Fitting a minibinder to a DUF4411 family protein

How does a small helical protein hold a surface where acidic and basic side chains lie among greasy ones? Nonpolar groups gain from being covered, but burying a charge without a partner is costly. This is the problem posed by a mostly helical site on our target, a DUF4411 family protein from Alphaproteobacteria.

Target: MLYLLDADTVITADRDQYPLRRFGLFWDWLHYQAQRDVVKIPWEQFDEVVSGKGEIVDWLNDGEIKKALVLDEEPRADIVSRVVVQAYGDLNDVELELVGRDPFLIGYACADLGNRSVVTYEKSAPGQKRGKRKVPDACNIVGVPSLNLFKLIDALDFTTDWRRP

Starting binder: DSEKYEELEEEIYELFEELAGDNPEAKAYLRLFLAFLRGRMGGDVEFMASLARFLRDFADNSDPDDEDAVWEFNRKMRRFYREYLQ

Here is the predicted structure of the unmutated complex.
């Protein structure tokens, strides 16, 4: 299973849960999982994170981290367009700007359906439709599993002594 | 400047529509990608001018009957965009 991180998961992890200055073991573990091709961030979501602020931007721009963590795969345009149409609808330009980079994230998961999952902190909100549809609800429509970082950590069994031989 | 930006934007839309042809999947993808670029690069006249030049060069060297042209365009366009931001 390859887990694809959205931008907000990485930003929130640094801001609220595992600040880089205090929890280097978590970020070293995340790097390790990236080197194993278990966790990646798609380039579009990487670009969103590094266009912001904070130590997370410097960490992700480090050559070894970026090489390991960023998914170096071209999006399949036929799949991304199908995600837009099926998961969101026939959106106008304003609605397309609102969904932003999410169809790329979901499209990468659809490119290897059954073997890829989306990691997001967005919460299901079934009453929100079209451009406002949340990532978990869009994923459900196209048959992509989604989970949050707490569920990812549980699935990958992160502990503070994960380097133990 | 405002007039130049609008002229470039219109030219970019025309080139995207030409590349998409009657393929609805190609059209949806190019509209999504352009909306993404507008959100990221909106108001940057120099970027829009460089993009229009890139699109003119691609259109001049492309076979309009090649169904794969829009996907090759997408790959080159993503590379152009990523390099501009570096």
């Amino acid at each position: 299973m390859l887990y694809l991180l959205d931008a907000d998961t990485v930003i929130t992890a640094d801001r609220d849960q595992y600040p880089l200055r205090r929890f280097g073991l978590f970020w070293d573990w995340l790097h390790y999982q990236a080197q194993r091709d278990v966790v990646k961030i798609p380039w579009e979501q990487f670009d969103e994170v590094v266009s912001g602020k904070g130590e997370i931007v410097d960490w992700l721009n480090d050559g070894e981290i970026k090489k390991a963590l960023v998914l170096d795969e071209e999006p399949r345009a036929d799949i991304v367009s199908r995600v837009v149409v099926q998961a969101y609808g026939d959106l106008n330009d304003v609605e397309l700007e609102l969904v932003g980079r999410d169809p790329f994230l979901i499209g990468y998961a659809c490119a290897d359906l059954g073997n890829r999952s989306v990691v997001t902190y967005e919460k299901s909100a079934p009453g929100q439709k079209r451009g406002k549809r949340k990532v978990p609800d869009a994923c459900n429509i196209v048959g992509v599993p989604s989970l949050n970082l707490f569920k990812l950590i549980d699935a990958l069994d992160f502990t503070t002594d994960w380097r133990r031989p | 400047d405002s007039e130049k930006y609008e002229e470039l934007e219109e030219e970019i839309y025309e080139l995207f529509e030409e590349l998409a042809g009657d393929n609805p999947e190609a059209k949806a993808y190019l509209r999504l990608f352009l909306a993404f670029l507008r959100g990221r690069m909106g108001g940057d006249v120099e970027f829009m001018a460089s993009l229009a030049r890139f699109l003119r060069d691609f259109a001049d060297n492309s076979d309009p009957d090649d169904e794969d042209a829009v996907w090759e365009f997408n790959r080159k366009m993503r590379r152009f965009y990523r390099e501009y931001l570096q």

Every structure and outcome here is computed, and none is measured in a laboratory. Each step is compared with the parent, the best design so far, beginning with a binder that has no reliably modelled position on the target. Swaps are always in the binder.

1. What happens with Ala28 to Val in helix 2 and Trp71 to Tyr in helix 4? Prediction: the design ranks far higher and becomes the parent. The binder now docks, with Val28 against the target's Ser81, Val84 and Val85, a plausible home for a small greasy group. Tyr71 finds no lasting partner, but neither swap is tested alone.

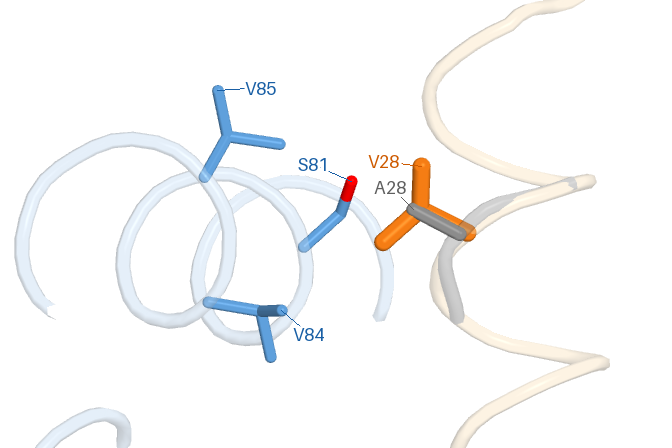
Ala28 to Val beside the target's Ser81, Val84 and Val85, with the old side chain gray, the new one orange and target residues blue. Only one of the repeated predictions is pictured each time, with dashes for its possible hydrogen bonds; only those that persist from model to model count as bonds in the text.

2. What about Tyr29 to Leu in helix 2, with Arg82 to Gln in helix 4? Prediction: a poorer binder, so the parent stays. Leu29 keeps tyrosine's contacts with target Ala77, Val80 and Phe104, and Gln82 still meets target Trp43. Elsewhere, binder Glu25 loses its bonds to the target's Ser81 and Arg82, which may contribute.

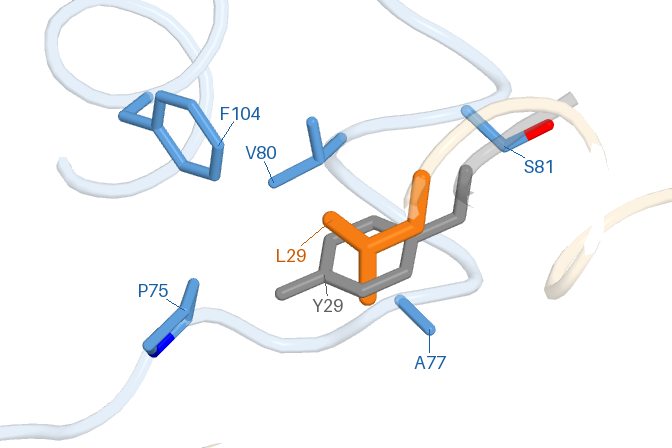
Tyr29 to Leu near target Ala77, Val80 and Phe104.

3. How does Asn74 to Val, in helix 4, fare? Prediction: it is strongly favored and carried forward. Asparagine's hydrogen bond to the backbone of target Pro75 gives way to a glancing contact with Ala77. The benefit may be indirect: binder Phe33 now meets target Phe104, Tyr71 reaches Ala77, and Tyr81 hydrogen-bonds to Asp47.

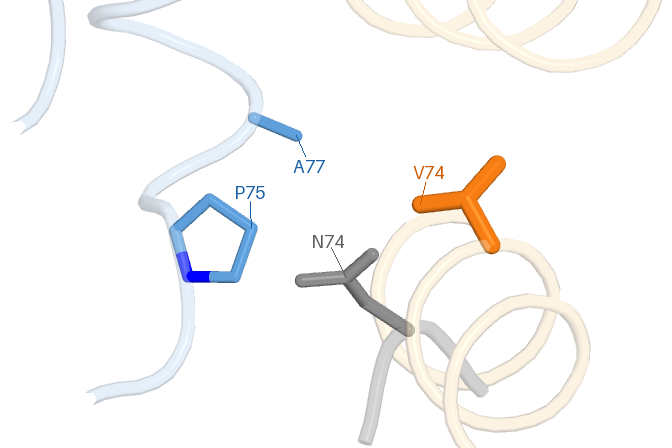
Asn74 to Val beside target Pro75 and Ala77.

4. What if helix 2 takes both Glu25 to Asp and Tyr29 to Phe? Prediction: affinity is much lower. Asp25 stays near target Asp78 and Ser81 but lacks glutamate's salt bridge to the target's Arg82. Phe29 keeps tyrosine's neighbors and adds Pro75. This pair alone cannot tell us which swap matters.

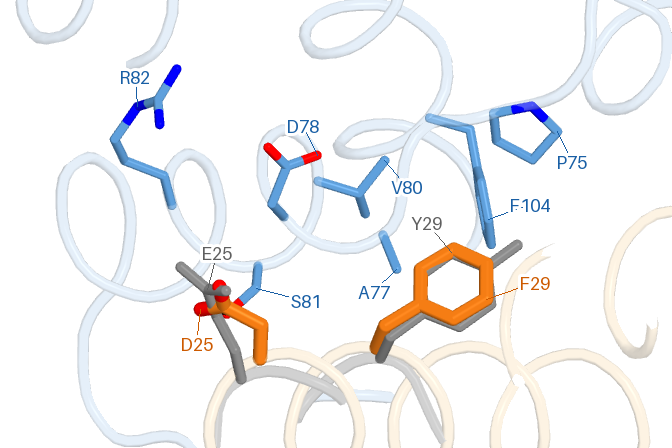
Tyr29 to Phe and Glu25 to Asp, with target Ala77, Asp78, Ser81, Arg82 and Phe104.

5. And Tyr29 to Phe by itself? Prediction: the calculation strongly disfavors it. The ring still lies against target Ala77, Val80 and Phe104, and binder Arg78 even gains polar partners. Only a hydroxyl is removed, and the contacts do not explain its importance.

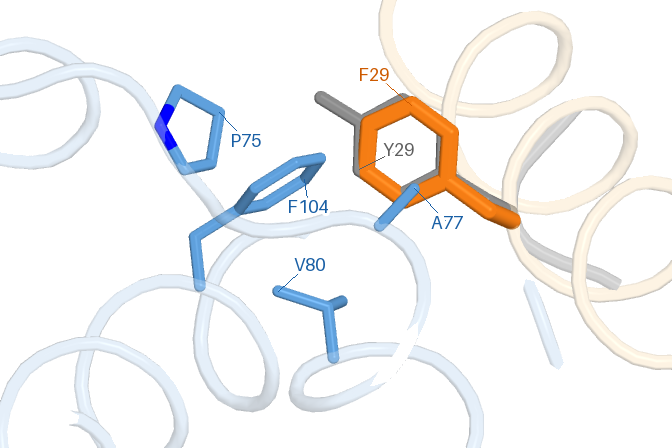
Tyr29 to Phe among target Pro75, Ala77, Val80 and Phe104.

6. And Glu25 to Asp by itself? Prediction: this design ranks far lower. The backbone hydrogen bond with target Ser81 survives, but the Asp78 contact and the bridge to the target's Arg82 go. The charge is the same, so the shorter reach is the likely cause.

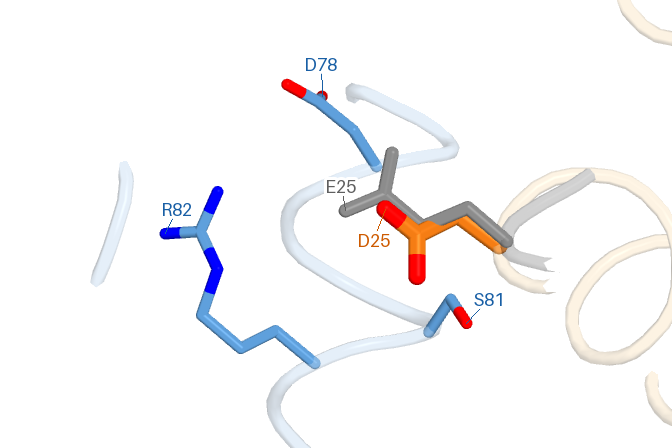
Glu25 to Asp near target Asp78, Ser81 and Arg82.

7. What does Arg40 to Phe do in helix 2? Prediction: it greatly weakens binding. Arginine forms a salt bridge with target Asp47 and rests against Ser51, though close to the like charge of Arg101. Phenylalanine only grazes these residues. Losing a positive partner for Asp47 probably outweighs any relief from repulsion.

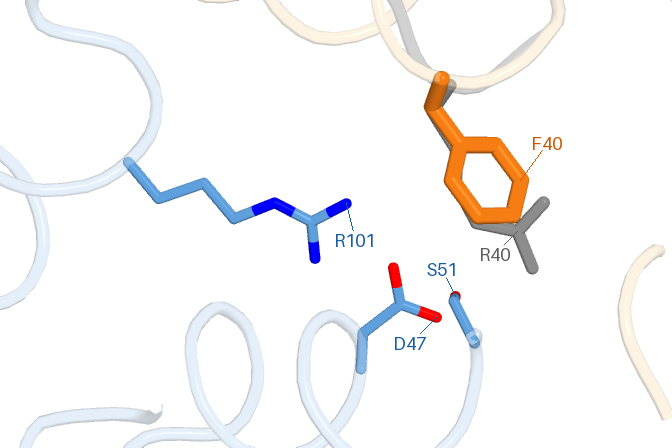
Arg40 to Phe facing target Asp47, Ser51 and Arg101.

8. Next, what of Phe33 to Met, also in helix 2? Prediction: a much poorer binder. Firm contact with target Phe104 fades to a light touch, and binder Leu32 loses target Leu96. A flexible chain seems a poor substitute for a flat ring against this aromatic residue.

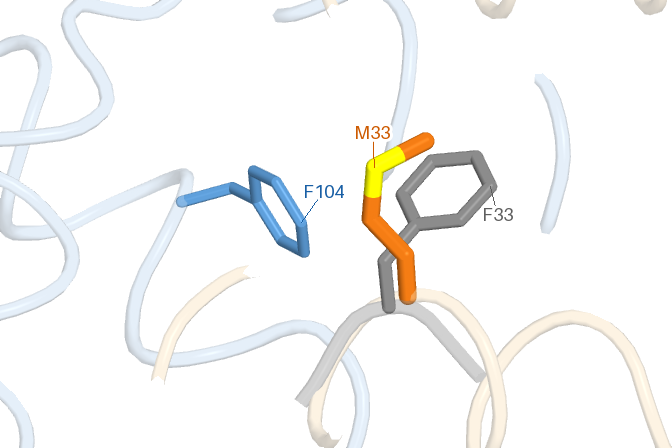
Phe33 to Met beside target Phe104.

9. Suppose we combine Ala35 to Pro in helix 2 with Arg82 to Met in helix 4? Prediction: affinity falls sharply. Alanine fits against target Leu96 and Glu97, whereas proline just brushes Glu97 and, lacking an amide hydrogen, may distort the helix. Met82 retains target Trp43 but cannot keep arginine's bridge to Asp72. Either swap could be responsible.

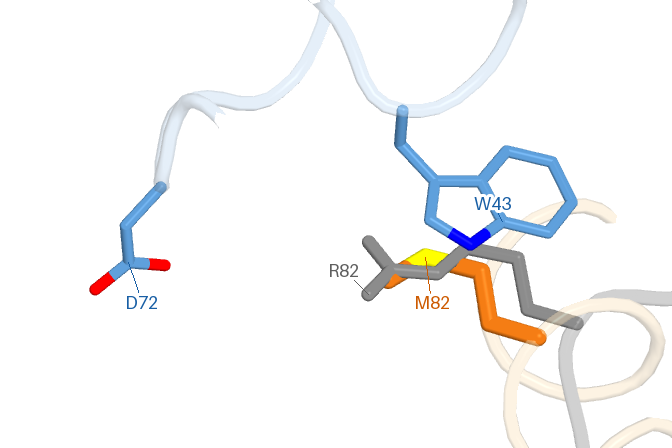
Arg82 to Met with target Trp43 and Asp72.

10. How does Val28 to Ser compare with the parent? Prediction: it ranks far lower. Serine hydrogen-bonds to target Ser81 but gives up valine's close fit against Ser81 and Val84, and binder Glu25 loses its backbone bond to Ser81. Nonpolar bulk appears more useful here than a hydroxyl.

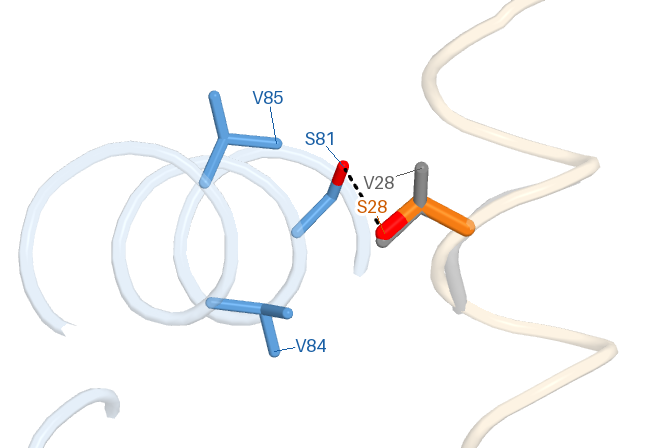
Val28 to Ser near target Ser81, Val84 and Val85.

11. What follows from Leu32 to Val and Arg38 to His in helix 2, plus Tyr71 to Ile and Tyr81 to Asn in helix 4? Prediction: the set is strongly disfavored. The binder can no longer be placed reliably. In the parent, Leu32 nestles among target Leu96, Pro103 and Phe104, Arg38 skims Glu97, Tyr71 meets Ala77, and Tyr81 covers Trp43 and Asp47. Every replacement is smaller, so the combined loss of surface may be too great.

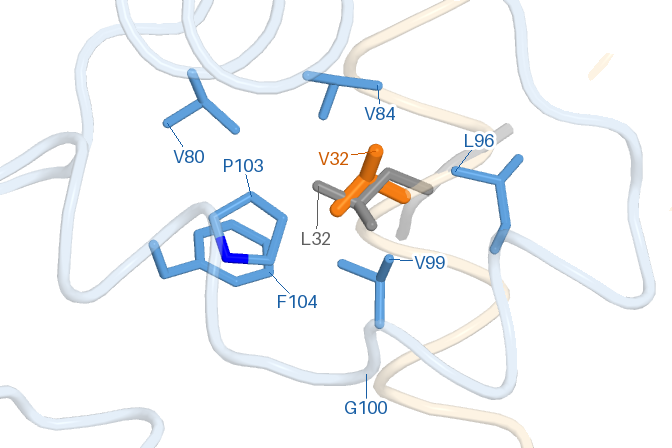
Leu32 to Val among target residues including Leu96, Pro103 and Phe104.

12. Where does Arg78 to Leu, in helix 4, leave us? Prediction: affinity is essentially unchanged, and the parent stays. Leucine lies against target Glu74 and Pro75, giving up a salt bridge to Glu44 and a hydrogen bond to Tyr108. The binder's Arg82 takes over both, which probably cushions the loss.

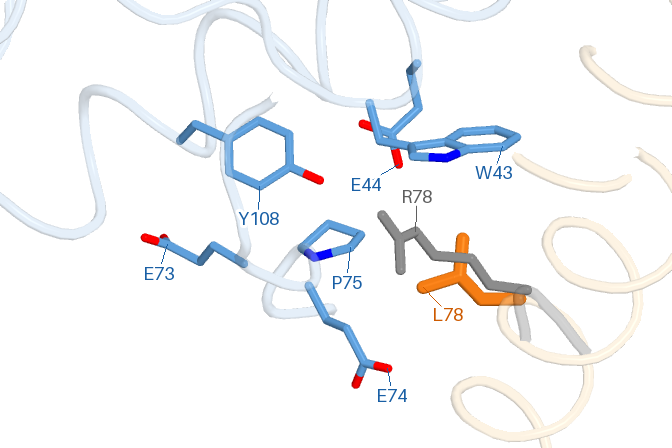
Arg78 to Leu with target Glu44, Glu74, Pro75 and Tyr108.

13. What about Arg75 to Lys, on the same helix? Prediction: it ranks about level and is not kept. Both side chains are long and positive, and both rest against target Glu74, so either seems to suit this acidic neighbor.

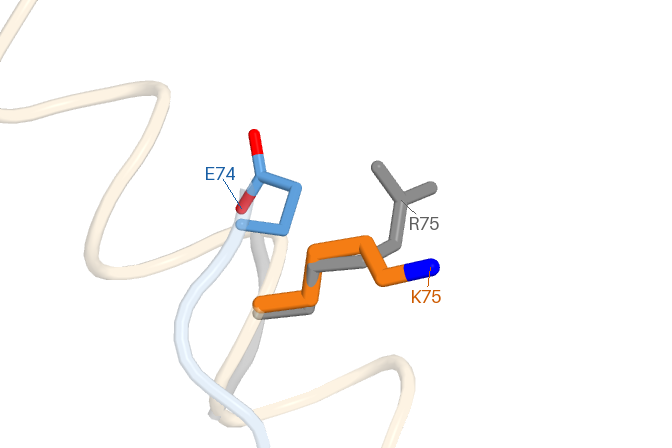
Arg75 to Lys beside target Glu74.

14. What if helix 2 receives Glu25 to Tyr, Arg31 to Val, Leu32 to Val and Ala35 to Pro? Prediction: a far poorer binder. No dependable docking remains. The swaps remove the charges that pair Glu25 with the target's Arg82 and Arg31 with its Asp93, and alter the residues covering its Leu96. Their separate effects are unknown.

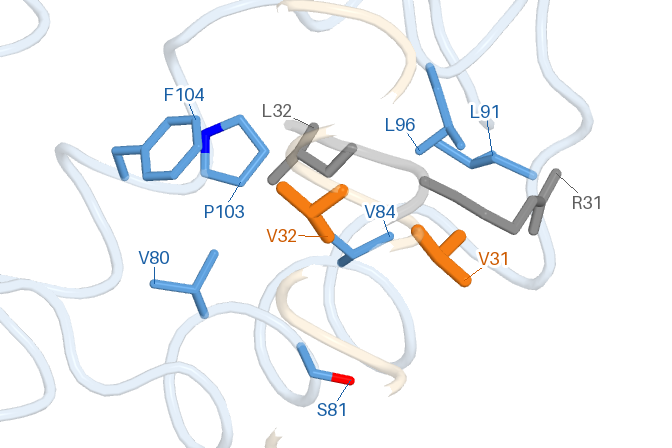
Leu32 to Val and Arg31 to Val, laid onto the parent's pose, near target Leu91, Leu96, Pro103 and Phe104.

15. How do Glu25 to Arg and Ala35 to Ser in helix 2 fare alongside Arg82 to Glu and Leu85 to Ile in helix 4? Prediction: together they greatly weaken binding. Arg25 keeps target Asp78 and Ser81 but cannot bridge to the target's Arg82, and Ser35 only skims Leu96 and Glu97. Glu82 hydrogen-bonds to target Trp43 but loses Asp72, while Ile85 trades Trp43 for a faint touch on Asp47. Reversed charges and looser packing may both contribute.

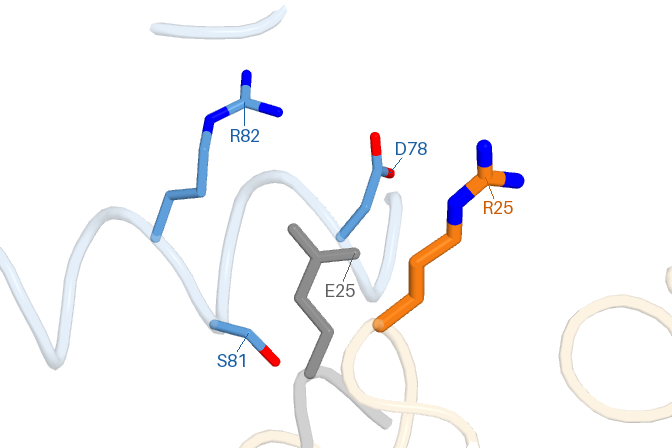
Glu25 to Arg near target Asp78, Ser81 and Arg82.

16. What comes of Phe36 to Tyr and Arg40 to Val in helix 2, with Tyr81 to Leu and Leu85 to Arg in helix 4? Prediction: the design ranks higher and becomes the parent. Tyr36 adds target Phe104 to its Arg101 contact. Val40 withdraws a positive charge from beside Arg101, and Leu81 keeps Trp43 while releasing Asp47. Arg85 leaves Trp43, bridges to Asp47 and hydrogen-bonds to Ser51. Unlike in step 7, another arginine inherits Arg40's partners, which may explain the difference, though no swap is isolated.

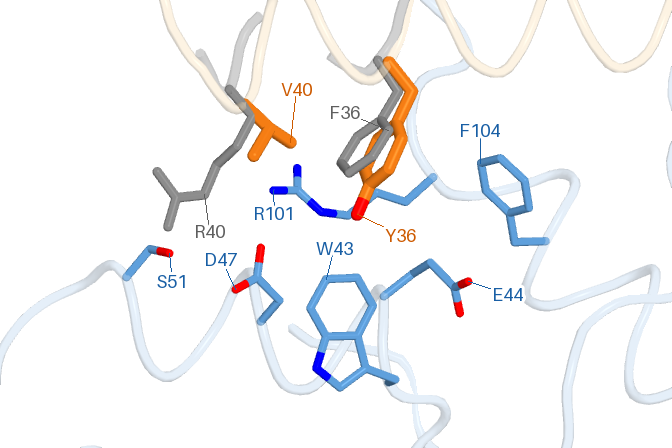
Phe36 to Tyr and Arg40 to Val, with target Asp47, Ser51, Arg101 and Phe104.

17. On this parent, what do Tyr29 to Phe and Gly39 to Lys, both in helix 2, bring? Prediction: affinity is much lower. Phe29 keeps its nonpolar neighbors and adds target Pro75, and Lys39 hydrogen-bonds to the backbone of target Glu97, where glycine has no steady contact. However, binder Glu25, Tyr71 and Arg79 lose contacts. Step 5 makes Phe29 a suspect, without clearing Lys39.

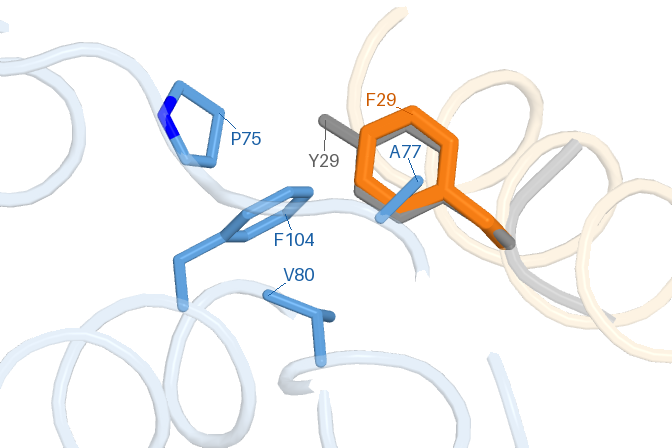
Tyr29 to Phe near target Pro75, Ala77, Val80 and Phe104.

The best design is that of step 16, which also carries the swaps of steps 1 and 3. It ranks far above the start, and its interface is predicted with confidence.

Final binder: DSEKYEELEEEIYELFEELAGDNPEAKVYLRLFLAYLRGVMGGDVEFMASLARFLRDFADNSDPDDEDAVYEFVRKMRRFLREYRQ

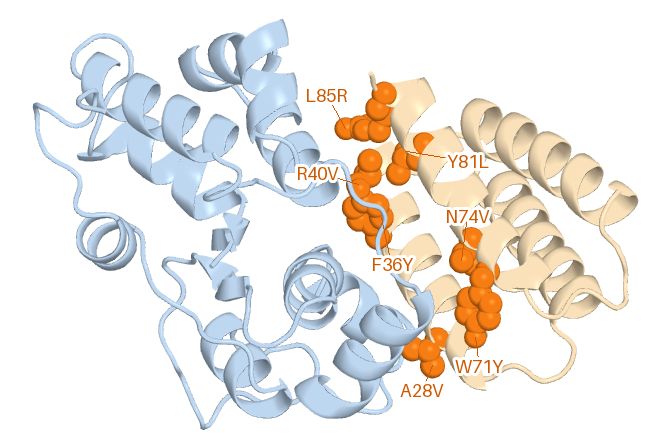
The final complex, with the target pale blue, the binder pale orange and side chains that differ from the start as orange spheres.

So what does this target want? The predictions favor a nonpolar face on binder helix 2: Val28 against target Val84 and Val85, Tyr29 over Ala77 and Val80, Leu32 and compact Ala35 at Leu96, and the rings of Phe33 and Tyr36 against Phe104. On helix 4, they favor valine over asparagine at 74, while Leu81 and Arg82 cover target Trp43.

Around this core, the favored design sets arginines against the target's acids: Arg31 with Asp93, Arg38 with Glu97, Arg78 with Glu44, Arg79 with Glu74 and Arg85 with Asp47. Binder positions 75 and 78 tolerate lysine and leucine, respectively. Glutamate is preferred to aspartate at 25, although its salt bridge is absent from the final model.

The calculations argue against serine at 28, phenylalanine at 29, methionine at 33, and leaving target Asp47 without a positive partner. Valine at 32 and proline at 35 also look risky, but they are only tried alongside other swaps.